# Fitting a minibinder to Acinetobacter cytochrome b562

The surface in question on Acinetobacter cytochrome b562 takes in several helices and a connecting loop, with a mixture of nonpolar side chains, charged groups and exposed backbone. The binder is a helical protein of 63 residues.

Target sequence: MKRIGQMIGAITLSLAVQSVFAADLGQDMETLENNYELFQETQNTQQALSALIAMQKAVLDAKQSIPMKLIGQPDSSPEVLGYRKALDSLNTELTQTLALVKAGNLQQAHEQAIPAIDSMRKTNHQKFR

Starting binder: MSPSEILREMLEQIRAEAAAGLITPEEYEEKLKALEELQEIMIEINGPKEWGWLFGSDSDDDQ

Backbone model:
């Protein structure tokens, strides 16, 4: 708590602020958005599989973190549990959708997954706003 | 290091200083308030990206 401690703390804070502009969850959300758009538009089975796999990887990566506004809350809080449950629900849907595409049922995958995912997004947008 | 990891580490450090008796209760509250203000700024800069596609903002025009 002497002057030396204050100078070290200030330097550390400056470095931490500089790294703030690299947001991992933001990249995961962008990956989800781009690959979901590809999945919706493609009639190519391999492109659909690749898009769904990339989405699933982004979901699993996002589960290793939490949003900044939840920092300071315990893991048992309703908001933290709801965040993780929303990711788990999407992962379950992606797993089921992958199975349909792998079985050659791309049209069924579109017909089931798009309404389910859009409904999840709508609910989450209202619940976590 | 991600923005959420930075905030978590700063909070843990403030709590550790208080638990070790290195700061007064008044200093502890001042540090928590400063951290909360920083958190609000970081959320304004980076928060929409974190919530993004799955959790979103209230704006439907982006979706």
């Amino acid at each position: 708590m002497k002057r030396i401690g204050q100078m070290i703390g200030a330097i550390t804070l400056s470095l931490a602020v500089q790294s703030v502009f690299a947001a991992d969850l933001g990249q995961d959300m962008e990956t989800l958005e781009n690959n979901y758009e590809l999945f919706q538009e493609t009639q190519n089975t391999q492109q659909a599989l690749s898009a769904l796999i990339a989405m699933q990887k982004a979901v699993l990566d996002a589960k290793q973190s939490i949003p900044m506004k939840l920092i300071g809350q315990p893991d048992s809080s309703p908001e933290v549990l709801g965040y993780r449950k929303a990711l788990d629900s999407l992962n379950t849907e992606l797993t089921q959708t992958l199975a349909l595409v792998k079985a050659g049922n791309l049209q069924q995958a579109h017909e089931q997954a798009i309404p389910a995912i859009d409904s999840m997004r709508k609910t989450n947008h209202q619940k976590f706003r | 290091m991600s923005p959420s990891e930075i905030l978590r580490e700063m909070l843990e450090q403030i709590r550790a200083e208080a638990a070790a008796g290195l700061i007064t209760p008044e200093e502890y509250e001042e540090k928590l308030k400063a951290l909360e203000e920083l958190q609000e700024i970081m959320i304004e800069i980076n928060g929409p990206k974190e919530w993004g596609w799955l959790f979103g903002s209230d704006s439907d025009d982006d979706q």

Every structure and change in binding here is computed, not measured. Each trial makes a few swaps in the incumbent, the best binder so far, and only a predicted improvement is carried forward.

## Trial 1: K33→R/K49→R

Two lysines in the binder's second helix become arginines. Their contacts are unknown because the starting design cannot be placed reliably. The model finds the interface about unchanged. Both swaps conserve charge, and placement stays uncertain.

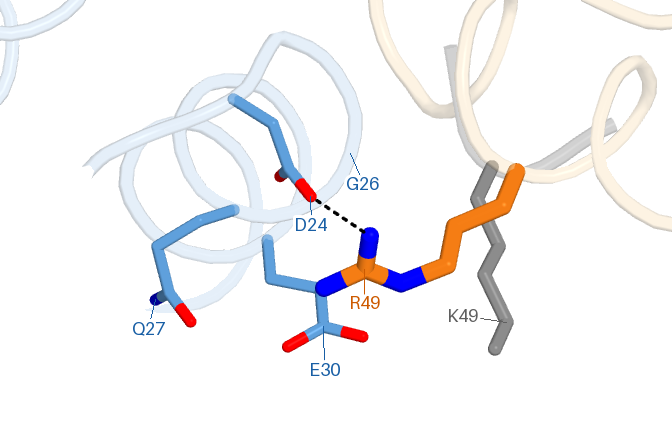
K49→R is shown with the old side chain gray, the new one orange, and target D24, G26, Q27 and E30 blue. The close-ups each come from a single predicted structure, whose polar contacts are dashed; a bond that most other predictions lack is treated as absent in the text.

## Trial 2: S4→N/L35→H

S4 in the first helix becomes asparagine and L35 in the second becomes histidine, again without known contacts. The binder is predicted to bind better, and becomes the incumbent. It now has a defined pose: N4 hydrogen-bonds to the backbone of target I66 and rests against target M68, while H35 grazes target I71. The longer amide reaching the loop looks the likelier cause, though neither swap is isolated.

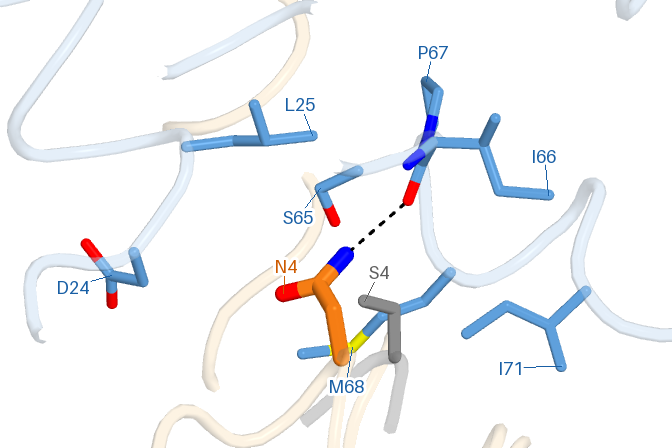
S4→N is shown with target S65, I66, P67 and M68.

## Trial 3: P3→I/E50→P

P3 lies against target M68. E50, in the second helix, contacts target L25, P67 and M68 and hydrogen-bonds to the M68 backbone. With isoleucine and proline in their places, the computed verdict is unfavorable. No dependable pose remains, perhaps because proline distorts the helix and cannot supply that bond.

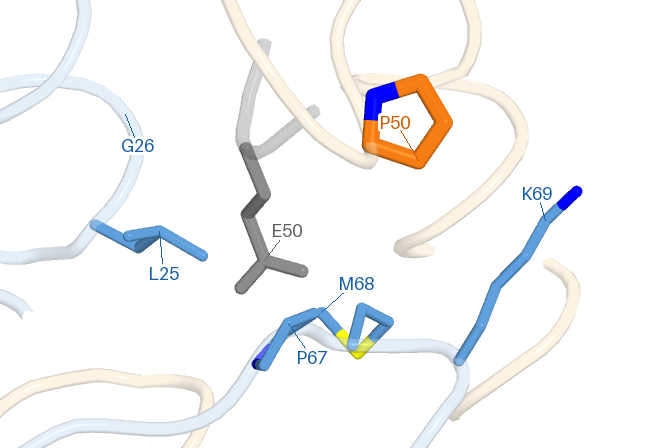
E50→P is shown with target L25, P67 and M68.

## Trial 4: R15→K/Q39→R/E44→K

R15 hydrogen-bonds to the target backbone at G72, and Q39 at M68 and I71, while E44 has no lasting contact. The model says these swaps leave the interface about as strong. K15 lets go, while R39 bonds to the backbone of target M68 and K69 and leans on I71. A loss and a gain may cancel.

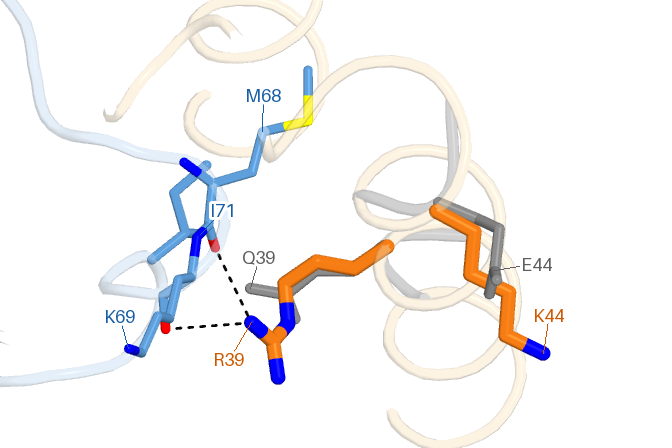
Q39→R/E44→K is shown with target M68, K69 and I71.

## Trial 5: M42→F/E50→Q

M42, which touches target M68, becomes aromatic, and E50, bonded to that residue's backbone, loses its charge. The variant is predicted to bind worse. Its placement is uncertain, so either crowding by the ring or loss of the carboxylate could be responsible.

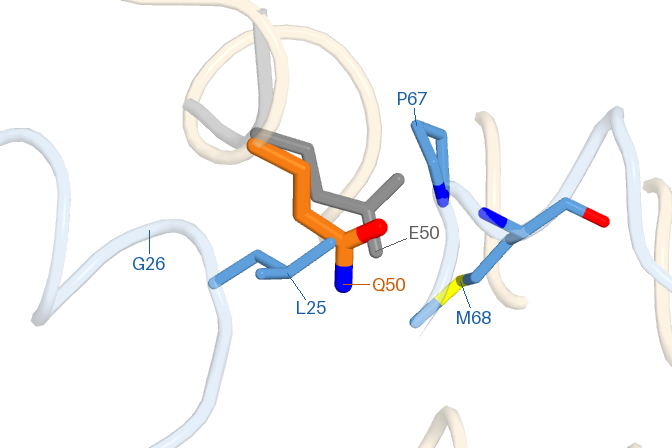
E50→Q is laid onto the earlier pose, beside target L25, P67 and M68.

## Trial 6: Q39→Y/L54→R

Tyrosine replaces Q39, which holds the target loop's backbone, and arginine replaces L54, a binder loop residue against target L90. The predicted verdict is strongly unfavorable. The model cannot settle on a pose. A charge at a leucine contact is a plausible cost, as is losing the glutamine's bonds.

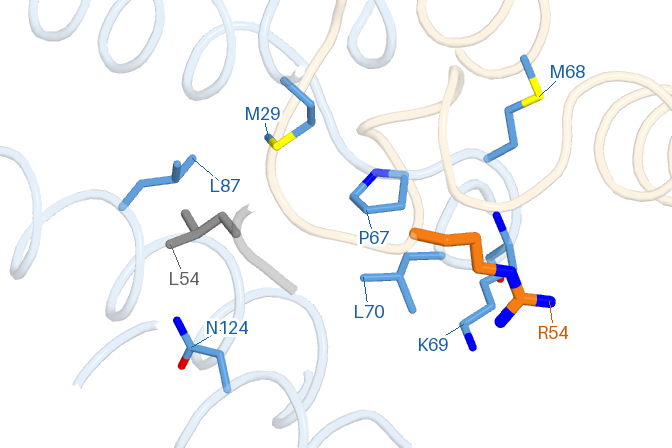
L54→R is laid onto the earlier pose, among target M29, L70, L87 and N124.

## Trial 7: F55→Y/Q63→L

F55, in the binder's loop, sits among target M29, Y83, A86, N124 and F128; the terminal Q63 brushes target K122. With both swapped, the modelled interface holds about level. Y55 bonds to the backbone of target Y83 but leaves M29. L63 meets target R121 and H125, and binder L54 adds target L87. These extra contacts bring no evident advantage.

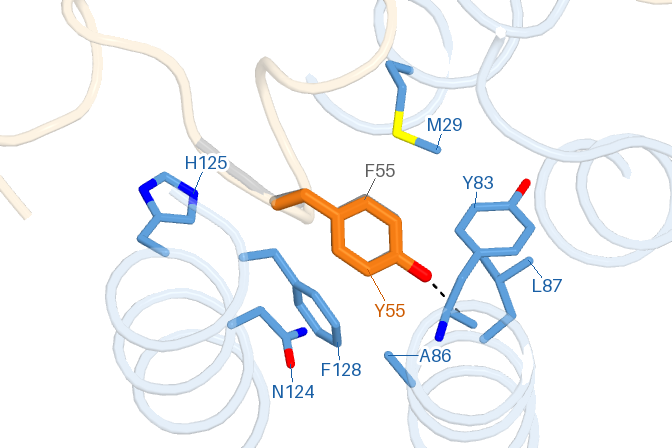
F55→Y is shown with target M29, Y83, A86, N124 and F128.

## Trial 8: A18→G/Q39→R/M42→N

A18 has no regular partner, while Q39 and M42 engage the target loop around M68. After the swaps, the binder is expected to bind much as before. R39 bonds to the backbone of target M68 and K69, N42 still touches target M68, and binder L11 reaches target I71. Position 42 apparently tolerates a polar side chain.

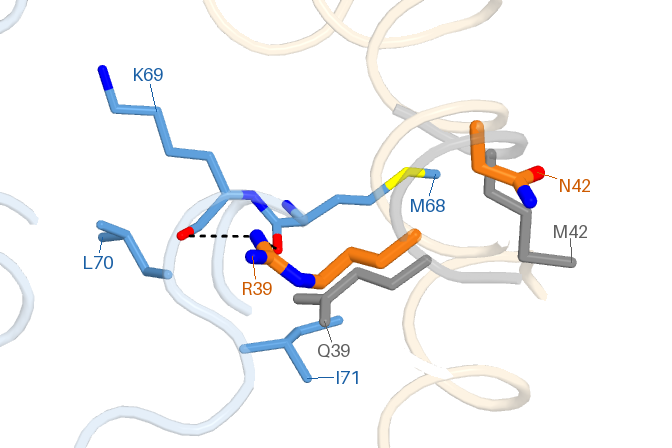
Q39→R/M42→N is shown with target M68, K69, L70 and I71.

## Trial 9: R15→S/E50→L/W51→F

R15 and E50 both hydrogen-bond to the target loop, and W51 lies against target P67, K69 and F128. For replacing all three, the computed verdict is unfavorable. The pose becomes unreliable, possibly because serine is too short and leucine too nonpolar to keep those bonds.

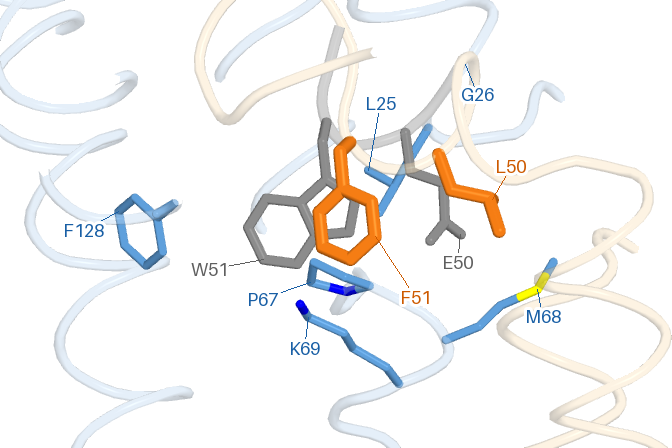
E50→L/W51→F is laid onto the earlier pose, with target L25, P67, M68, K69 and F128.

## Trial 10: E9→L/E12→A/Q39→R

Two first-helix glutamates without stable contacts turn nonpolar, and Q39, bonded to target M68 and I71, becomes arginine. The model says the interface strengthens, and all three swaps are kept. R39 bonds to the backbone of target M68 and K69, and both it and binder R8 rest on target I71; binder N46 leaves target M68. Since Q39→R also appears in two neutral trials, its companions probably matter, perhaps by reducing the binder's negative charge.

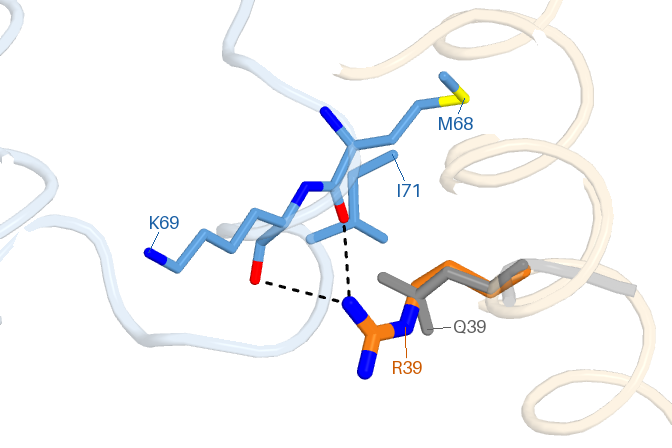
Q39→R is shown with target M68, K69 and I71.

## Trial 11: N4→T/E50→N/W51→E

In the incumbent, N4 bonds to target S65 and I66, E50 spans target L25, P67 and M68, and W51 covers target P67, K69, L70 and F128. The swapped binder is predicted to bind worse. T4 loses both bonds, N50 keeps its backbone bond but packs less, and E51 holds only target K69, with a salt bridge. That ion pair seems insufficient compensation.

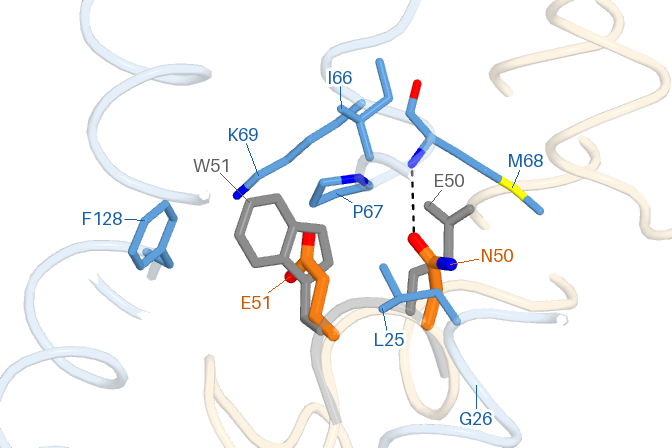
E50→N/W51→E is shown with target L25, P67, M68, K69 and F128.

## Trial 12: R39→E/D60→L

R39, which grips the target loop, reverses charge, and D60, bonded from the third helix to target H125, becomes leucine. The predicted verdict is strongly unfavorable, with no trustworthy pose. Glutamate cannot donate hydrogen bonds to backbone carbonyls and leucine's side chain makes none, so both attachments may fail.

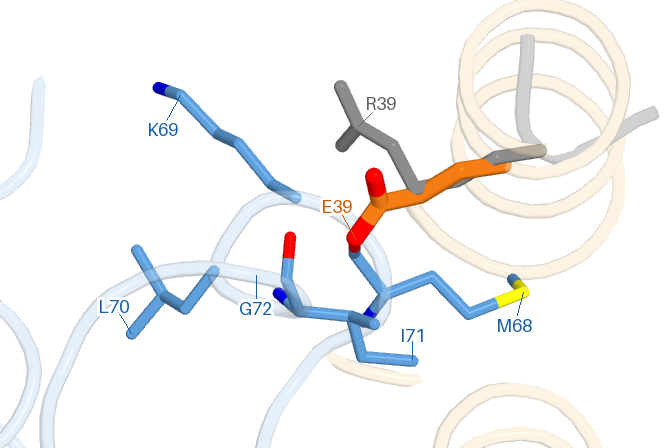
R39→E is laid onto the earlier pose, beside target M68, K69 and I71.

## Trial 13: M42→Q/E44→K

M42, against target M68, becomes glutamine, and the unengaged E44 becomes lysine. The modelled interface is stronger, giving a new incumbent. Q42 still touches target M68 and K44 finds no steady partner, so the contacts do not explain the gain.

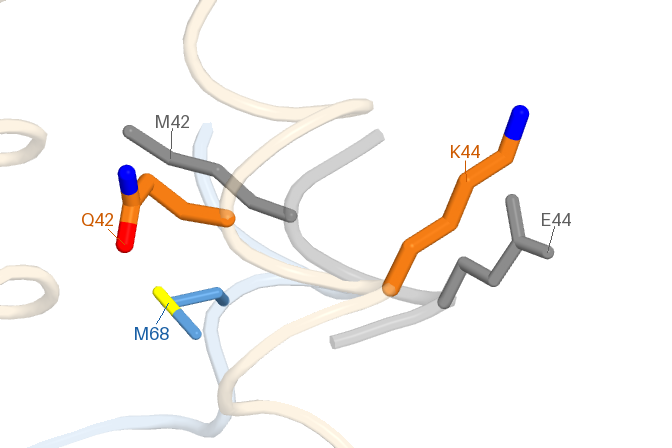
M42→Q/E44→K is shown with target M68.

## Trial 14: R39→M/D61→A

Methionine replaces R39, bonded to target M68 and K69, and alanine replaces D61, which has no persistent contact. The variant is predicted to bind far worse. M39 still lies on target I71, but the backbone bonds vanish, as does binder N4's bond to target S65. This suggests that position 39 needs a hydrogen-bond donor and that packing alone falls short.

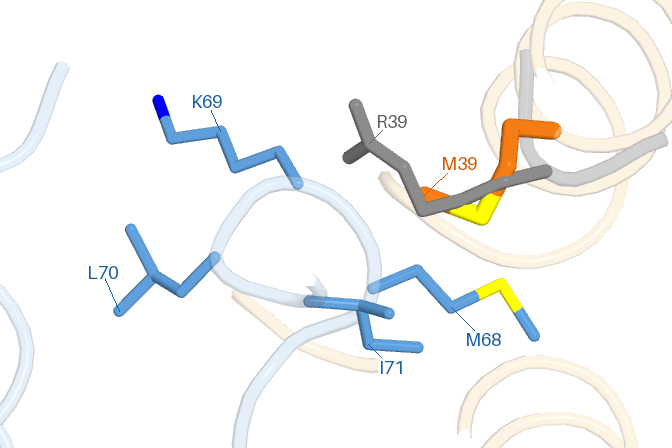
R39→M is shown with target M68, K69, L70 and I71.

## Trial 15: E5→D/R8→V/L54→R

E5 skims target A22, R8 lies along target S65 and I71, and L54 nestles against target M29 and L90. For these swaps, the computed verdict is strongly unfavorable. The pose shifts, leaving R54 just brushing target E33 and H125, and binder N4, W51 and F55 each lose a contact. As in trial 6, the nonpolar patch may be rejecting arginine.

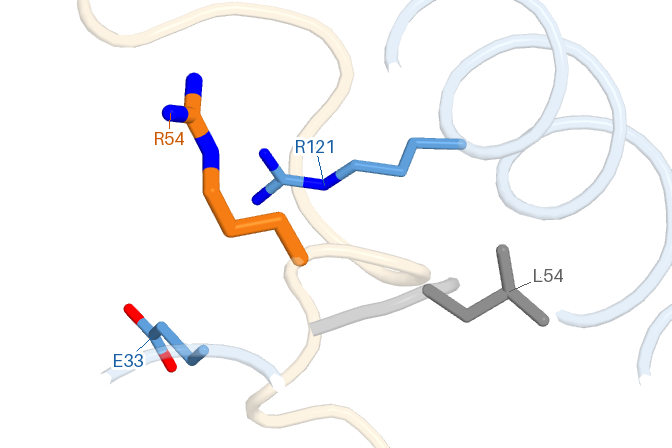
L54→R is shown near target E33 and R121, with the old binder laid onto the new pose.

## Trial 16: N4→D/H35→F

N4, bonded to target S65 and I66, becomes acidic, and H35, at the edge of target I71, becomes phenylalanine. The model says the interface weakens greatly. D4 keeps only target S65. F35 settles on target I71, while binder R39 trades its packing and usual bonds for a bond to that residue's backbone. Losing the amide donor and displacing the arginine could each contribute.

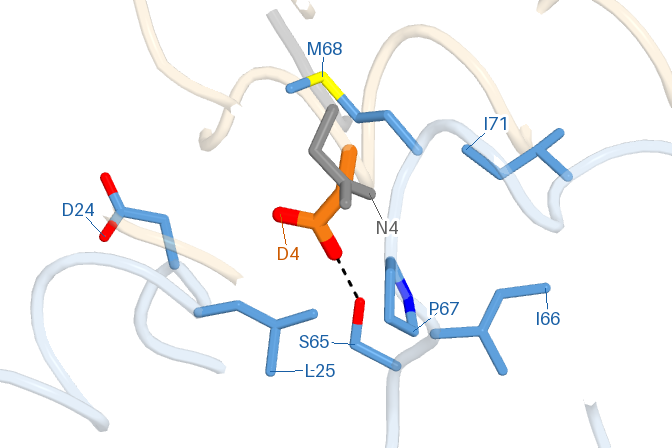
N4→D is shown with target S65, I66, M68 and I71.

## Trial 17: L22→Y/E50→K/W53→Y

L22 has no steady contact, and E50 holds the target loop. W53 fits among target L32, E33, Y36, M55, I117 and R121, its backbone bonding to the last. With these swaps, the binder is expected to bind far worse. It cannot be placed with confidence; charge reversal and a smaller ring are both suspects.

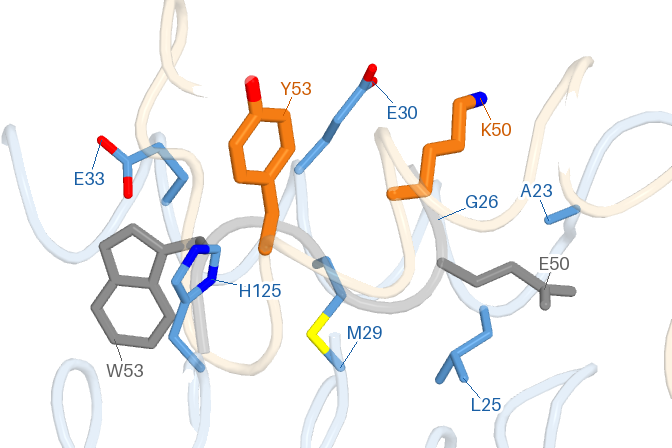
E50→K/W53→Y is shown with target L25, M29, E33 and H125.

## Trial 18: I43→D/E50→W/W53→H

I43, against target M68 and K69, turns acidic, while E50 at the target loop grows and W53 between the target helices shrinks. The predicted verdict is strongly unfavorable. No clear pose emerges, and any of the three disrupted contacts could be the cause.

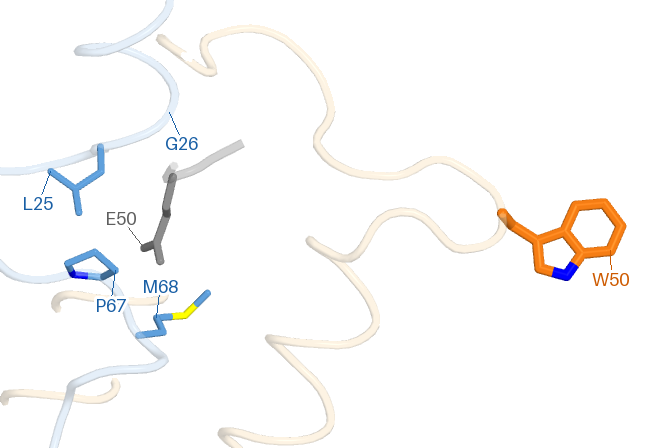
E50→W is laid onto the earlier pose, beside target L25, P67 and M68.

## Trial 19: E5→A/I6→R/W51→M

E5 scarcely reaches target A22, I6 has no stable partner, and W51 covers target P67, K69, L70 and F128. The model says the swaps strengthen the interface, so they are kept. A5 meets target V20, R6 stays unengaged, and binder N46 regains target M68. M51 keeps all the tryptophan's partners except target L70, suggesting that a flexible nonpolar chain suffices, although no single swap can take the credit.

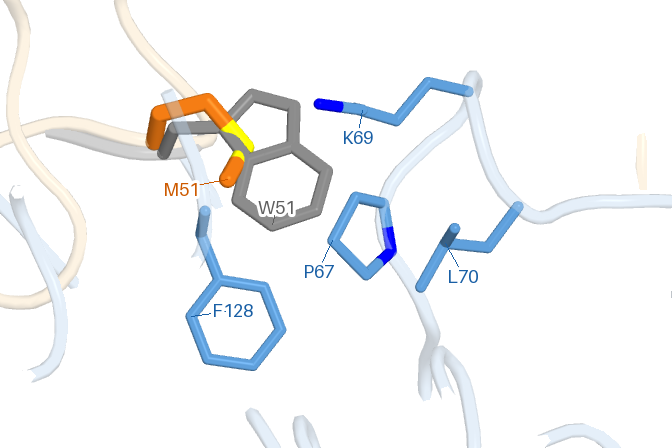
W51→M is shown with target P67, K69, L70 and F128.

## The resulting design

The best design comes from trial 19 and is predicted to bind far better than the start, with a confidently modelled interface. It carries S4→N/E5→A/I6→R/E9→L/E12→A/L35→H/Q39→R/M42→Q/E44→K/W51→M.

Final binder: MSPNARLRLMLAQIRAEAAAGLITPEEYEEKLKAHEELREIQIKINGPKEMGWLFGSDSDDDQ

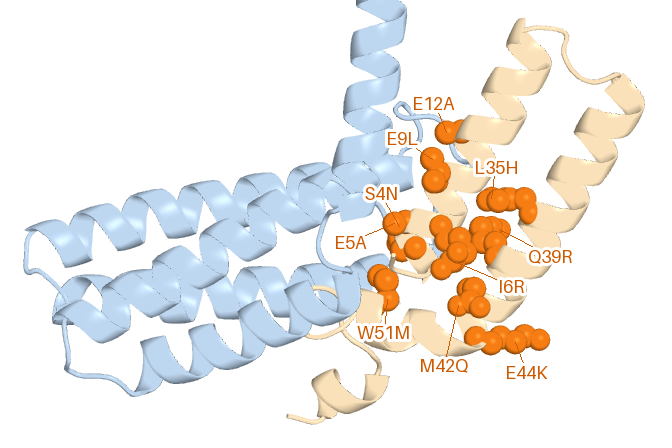
The final complex has the target pale blue, the binder pale orange, and side chains that differ from the start as orange spheres.

## What this target wants

Along the target loop from S65 to G72, the predictions favor side chains that hydrogen-bond to exposed backbone: binder N4, R15, R39 and E50. Around them, binder L7, Q42 and I43 enclose target M68, and a nonpolar residue at binder position 51 covers target P67, K69 and F128.

Against the target helices, they favor large hydrophobic residues: W53 by target L32, Y36 and I117, L54 by target M29 and L90, and phenylalanine or tyrosine at 55 by target Y83 and F128. Binder A5 and L9 add nonpolar contact with target V20.

Because the swaps come in groups, each preference is an inference. Still, the predictions argue against replacing binder E50, removing the donor at 39 or the amide at 4, shrinking W53, or putting a charge at 43, 51 or 54.